The target is a transporter-associated domain-containing protein from unclassified Dehalococcoidia.

Target sequence: MDERTVQVDGGMSIHDANEELELGLPEGEYETVAGFVLSQLGHIPHEGEQLSYNRLRLVITQMQGRKIERVLLTRL

Starting nanobody binder, numbered sequentially along its chain: EVQLVESGGGLVQAGGSLRLFCAASGFAVSTYDMAWLRQAPGKRREWVALIQTNGRQFYADSVKDRFTISRDNAKNTVSLQMNSLKPEDTAIYFCARLIVNGKNLWGQGTQVTVSS

Backbone model:
Amino acid sequence: MDERTVQVDGGMSIHDANEELELGLPEGEYETVAGFVLSQLGHIPHEGEQLSYNRLRLVITQMQGRKIERVLLTRL
Amino acid sequence: EVQLVESGGGLVQAGGSLRLFCAASGFAVSTYDMAWLRQAPGKRREWVALIQTNGRQFYADSVKDRFTISRDNAKNTVSLQMNSLKPEDTAIYFCARLIVNGKNLWGQGTQVTVSS
Repeated sequence: MDERTVQVDGGMSIHDANEELELGLPEGEYETVAGFVLSQLGHIPHEGEQLSYNRLRLVITQMQGRKIERVLLTRL
Repeated sequence: EVQLVESGGGLVQAGGSLRLFCAASGFAVSTYDMAWLRQAPGKRREWVALIQTNGRQFYADSVKDRFTISRDNAKNTVSLQMNSLKPEDTAIYFCARLIVNGKNLWGQGTQVTVSS
């Protein structure tokens, strides 16, 4: 089945996300998917908030306080 | 063995409703995040709805307020209530068991066709 939609832990490293899931996320002043999402948004998100990056759509599906715990990503 | 089987698809007039069911075996639907996705002919697969183990629900913008995902732990099923159907909702609908950072389990799909 198509793996264009994946659920990732916010703590997954950018390196692992790119290598294992082929997400193509840029390197920057962050080490994790959660850090990348925060850098793109510029604010602490609410659950259900969505964003786009390149050909990816991301949905914030779980927060733990101010920490992004889980994201659903769909490659468009 | 673990398995997902979708049912409830069919032909419906625009504006109508359908309810899809996903029967799980080999695991409890209460212990995993579960989702519905769909694929229209010649188009990319897209996510439709998600229900988390804690009961939180999320929807793609295209179906929000029209579709409702729900879970019946006693029957070990997940369902998708689809209201106000549009021709662009025509697709094969798939039920999925999601694993964080891992592989998903998929069913065979059930066809939904919405005529104008």

All structures and binding outcomes here are computed predictions, not measurements.

Q: What happens when binder Gln57 goes to Ala and Phe58 to Leu? Gln57 has no lasting contact, while Phe58 rests against target Glu47, Gly48 and Thr61.

A: Predicted binding is about the same, so the start remains the running best. Ala57 stays off the target, and Leu58 keeps only target Thr61, a loss of contact with no evident cost.

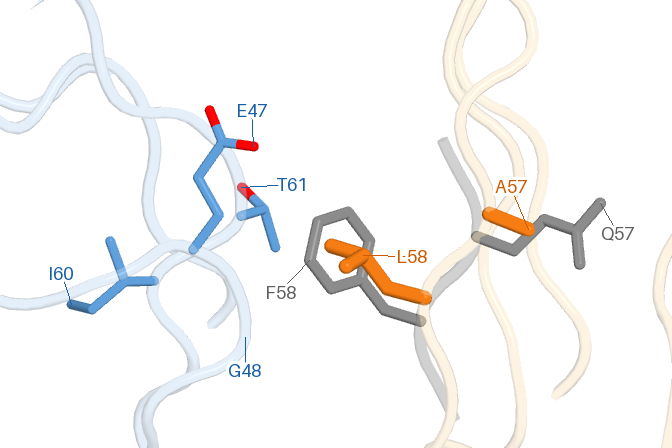
Binder Phe58 to Leu and Gln57 to Ala, with old side chains gray, new ones orange, and target Glu47, Gly48, Ile60 and Thr61 blue. Only one of the repeated predictions is pictured each time, with dashes for its possible hydrogen bonds; a bond that most other predictions lack is treated as absent in the text.

Q: Binder Leu50 in CDR2 leans on target Thr61. What does Leu50 to Phe do?

A: The design is predicted to bind more weakly. Its pose is too uncertain to assign contacts, though the ring may be too bulky here.

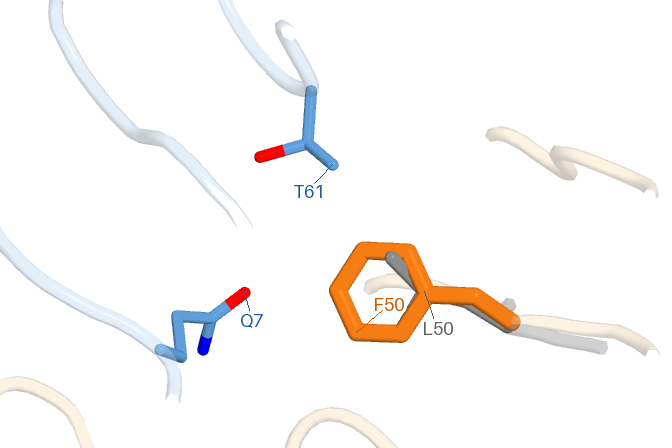
Binder Leu50 to Phe, beside target Gln7 and Thr61.

Q: Binder Arg56 forms a salt bridge with target Glu47. How does Arg56 to Met fare?

A: Predicted binding is essentially unchanged, and Arg stays. Met only grazes Glu47, which suggests that the salt bridge is dispensable.

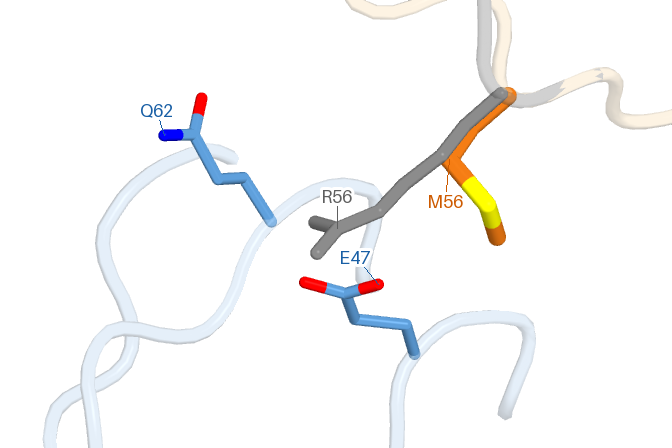
Binder Arg56 to Met, near target Glu47 and Gln62.

Q: In CDR3, binder Ile99 just brushes target Gln7. What follows from Ile99 to Ala?

A: Predicted binding is stronger, and this becomes the running best. Ala brushes Gln7 just as lightly, so the contacts do not explain the gain.

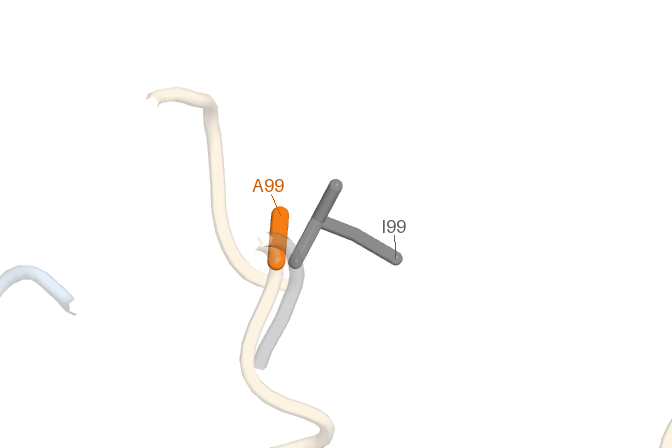
Binder Ile99 to Ala, with no target residue near enough to draw.

Q: What about binder Arg56 to Gly with Leu98 to Asn? Arg56 pairs with target Glu47, and Leu98 lies against target Gln7.

A: Predicted binding is weaker. Gly56 loses hold of the target, and Asn98 only skims target Thr5, Gln7 and Leu72. A floppier CDR2 or poorer CDR3 packing could be responsible.

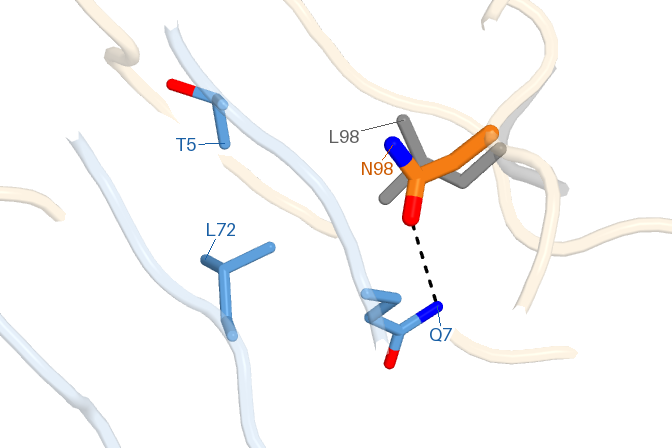
Binder Leu98 to Asn, with target Thr5, Gln7 and Leu72.

Q: Binder Asn101 makes a backbone-to-backbone hydrogen bond with target Gln7, bonds to the backbone of target Asp9 and touches Met12. What comes of Asn101 to Trp?

A: This variant is predicted to bind more weakly. Trp keeps the Gln7 and Met12 contacts and reaches target Asp16 and Glu20, but the Asp9 bond goes, and binder Val100 leaves target Asp9 and Arg70. The large ring may displace the loop.

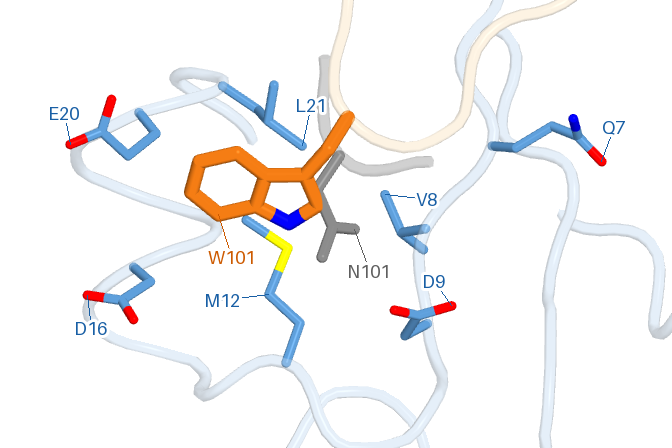
Binder Asn101 to Trp, among target Gln7, Asp9, Met12, Asp16 and Glu20.

Q: Suppose binder Leu98 goes to Ile and Asn101 to Ser. The first touches target Gln7, the second Gln7, Asp9 and Met12. What then?

A: Weaker binding is predicted, without a reliable pose. Ser may be too short to reach Asp9, or Ile may branch awkwardly near the backbone, but this step cannot separate them.

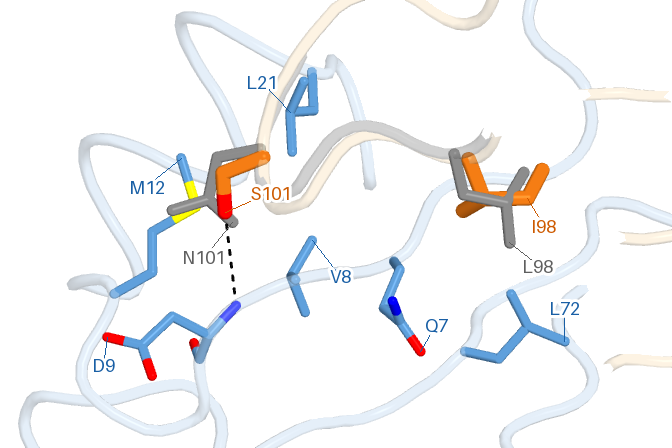
Binder Asn101 to Ser and Leu98 to Ile, with target Gln7, Asp9, Met12 and Leu72.

Q: With binder Leu98 resting on target Gln7, how does Leu98 to Arg compare?

A: Predicted binding is far weaker, and no dependable pose emerges. A long, charged side chain probably suits the partly nonpolar surface around target Leu72 poorly.

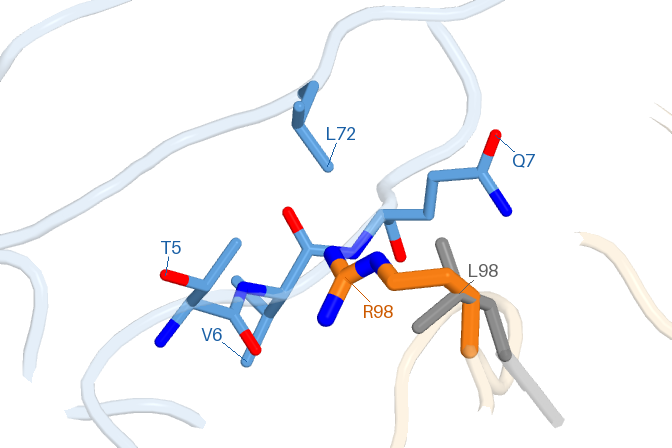
Binder Leu98 to Arg, facing target Thr5, Val6, Gln7 and Leu72.

Q: What of binder Asp33 to Asn, Tyr59 to Leu and Asn101 to Gln? Asp33 in CDR1 touches target Gln7 and forms a salt bridge with Arg70. Tyr59 grazes target Gln50, and Asn101 holds target Gln7, Asp9 and Met12.

A: The combination is predicted to bind more weakly. Asn33 hydrogen-bonds to Gln7 without the salt bridge, Leu59's backbone bonds to Gln50, and Gln101 keeps the old contacts and adds target Val8. The lost charge pair may matter, as may binder Val100 slipping off Asp9.

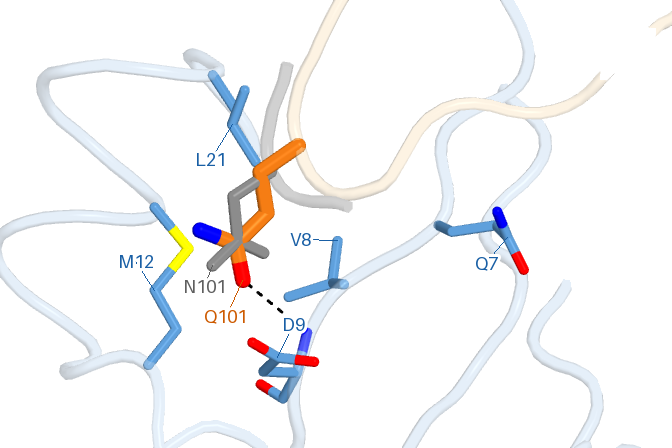
Binder Asn101 to Gln, with target Gln7, Val8, Asp9 and Met12.

Q: Binder Arg56 pairs with target Glu47, and Val100 sits against target Asp9 and Arg70. What do Arg56 to Thr and Val100 to Phe bring?

A: They weaken predicted binding. Thr56 has no stable contact, while Phe100 keeps Arg70 and trades Asp9 for target Gln7 and Val8. Since Met was tolerated at 56, the ring is a plausible cause, though Thr may contribute.

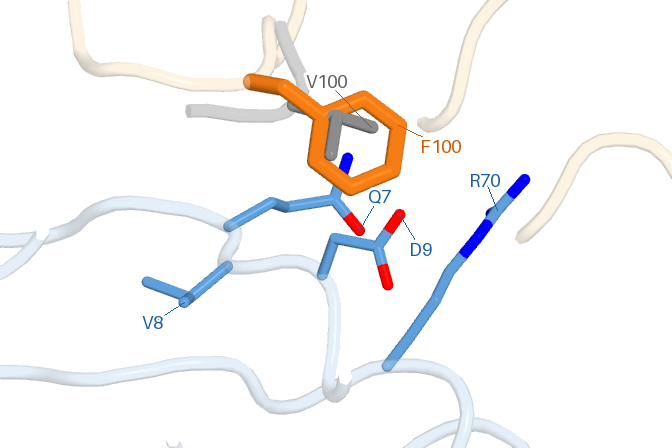
Binder Val100 to Phe, beside target Gln7, Val8, Asp9 and Arg70.

Q: And binder Val100 to Ile with Asn101 to Ile? Between them, the old residues contact target Gln7, Asp9, Met12 and Arg70.

A: Predicted binding is weaker, so the running best still carries only Ala99. Ile100 retains just Arg70 and Ile101 just Met12. Losing the hydrogen bonds to the target's backbone is a likely cost.

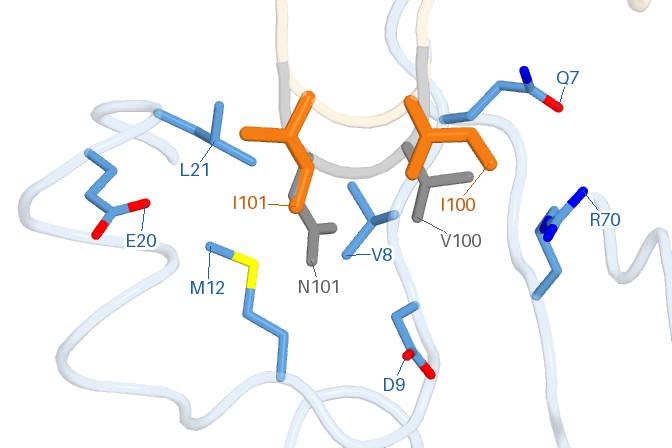
Binder Val100 and Asn101, each to Ile, with target Gln7, Asp9, Met12 and Arg70.

Q: What happens with binder Arg56 to Lys and Leu98 to Ser, where Arg pairs with target Glu47 and Leu touches target Gln7?

A: The design is predicted to bind more tightly, and both edits join the running best. Lys56 preserves the salt bridge, Ser98 hydrogen-bonds to Gln7, and binder Asn101 gains a bond to target Asp9. These added polar contacts may help, although neither edit is tested alone.

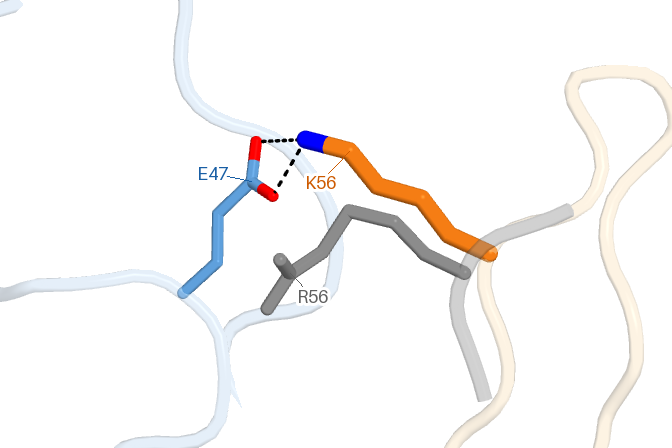
Binder Arg56 to Lys, next to target Glu47.

Q: Binder Asp33 engages target Gln7 and Arg70, Gln52 bonds to the backbone of target Thr61, and Phe58 covers target Glu47, Gly48 and Thr61. How do Asp33 to Thr, Gln52 to Asn and Phe58 to Ile fare?

A: Predicted binding is weaker. Thr33 only skims target Gln7 and Gln62, Asn52 keeps the Thr61 bond and adds one to Glu47, and Ile58 loses Glu47. The salt bridges to Arg70 and Glu47 also go, leaving several possible causes.

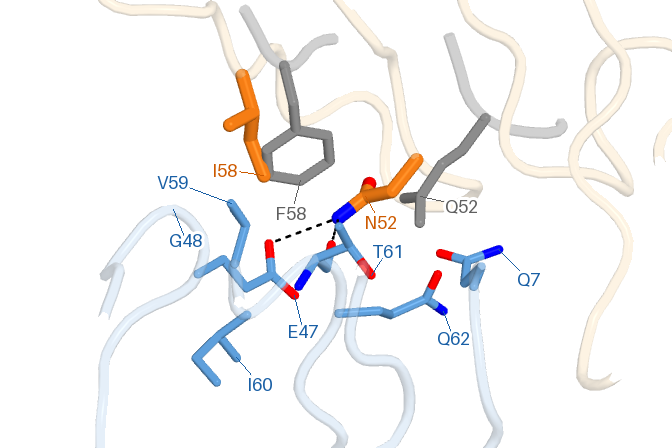
Binder Phe58 to Ile and Gln52 to Asn, with target Glu47, Gly48, Thr61 and Gln62.

Q: What about binder Ala28 to Thr with Phe58 to Ile? Ala28 has no regular contact, and Phe58 spans target Glu47, Gly48 and Thr61.

A: This pair is predicted to bind more weakly. Thr28 stays off the target, Ile58 touches only Thr61, and binder Gln52 loses its bond there. Ile58 is the likelier cause, perhaps through its shape, since Leu was tolerated.

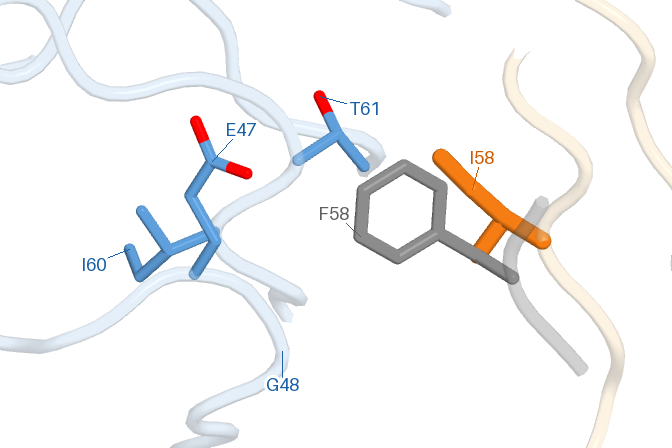
Binder Phe58 to Ile, near target Glu47, Gly48, Ile60 and Thr61.

Q: What follows from binder Asp33 to Thr, Gln52 to Asn and Ser98 to Phe? Asp33 and Ser98 hydrogen-bond to target Gln7, Asp33 also pairs with target Arg70, and Gln52 bonds to target Thr61.

A: Predicted binding is stronger, and all three enter the running best. Thr33 holds Gln7 without the salt bridge, Asn52 keeps the Thr61 bond, and Phe98 spreads across target Thr5, Val6, Gln7 and Leu72. The backbones of binder Ala99 and Arg45 gain bonds to target Gln7 and Arg4, respectively. The ring plausibly helps by burying strand surface, but its share is not isolated.

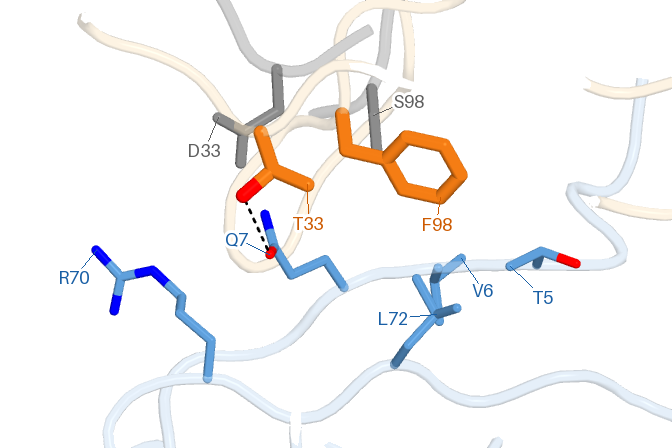
Binder Ser98 to Phe and Asp33 to Thr, with target Thr5, Val6, Gln7, Arg70 and Leu72.

Q: Binder Leu50 now touches target Thr61 and Leu72. What does Leu50 to Ile do?

A: Predicted binding hardly changes, so Leu stays. Ile keeps only Thr61, while binder Trp47 picks up target Val59. Gains and losses around the interface may cancel.

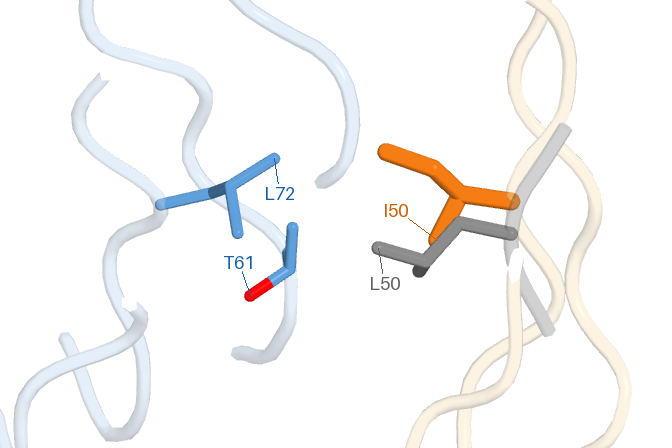
Binder Leu50 to Ile, beside target Thr61 and Leu72.

The overall best carries Asp33 to Thr, Gln52 to Asn, Arg56 to Lys, Leu98 to Phe and Ile99 to Ala. It is predicted to bind far more tightly than the start, with a confidently modelled interface.

Final sequence: EVQLVESGGGLVQAGGSLRLFCAASGFAVSTYTMAWLRQAPGKRREWVALINTNGKQFYADSVKDRFTISRDNAKNTVSLQMNSLKPEDTAIYFCARFAVNGKNLWGQGTQVTVSS

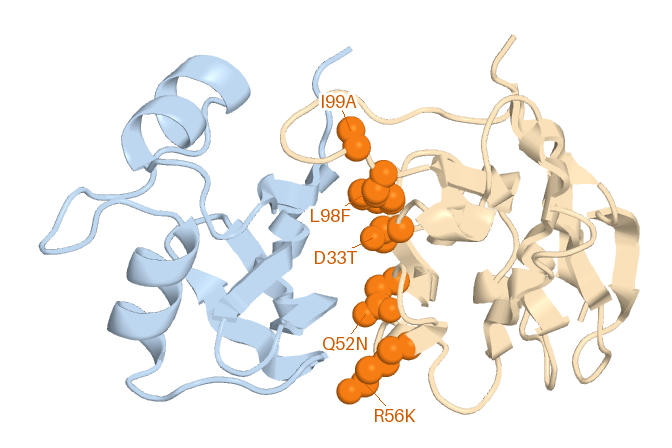
The final complex, with the target pale blue, the binder pale orange and side chains that differ from the start as orange spheres.

The predictions favor a binder whose CDR3 lies along the target strand around Gln7. That means an uncharged residue at binder position 98, with Phe in the best combination, a small Ala at 99, a compact Val at 100, and Asn at 101 to hydrogen-bond with the target's backbone. Binder Thr33 adds a polar contact with Gln7.

Around target Thr61 and Glu47, they favor Leu or Ile at binder position 50, an amide at 52, and Phe or possibly Leu at 58. Lys56 supplies a salt bridge, though that appears optional.

They argue most strongly against Arg at 98, and also against Phe at 50 and Trp at 101. Ile at 58, Gly or Thr at 56, larger residues at 100 and other replacements for Asn101 look unfavorable too, although that evidence comes only from combined edits.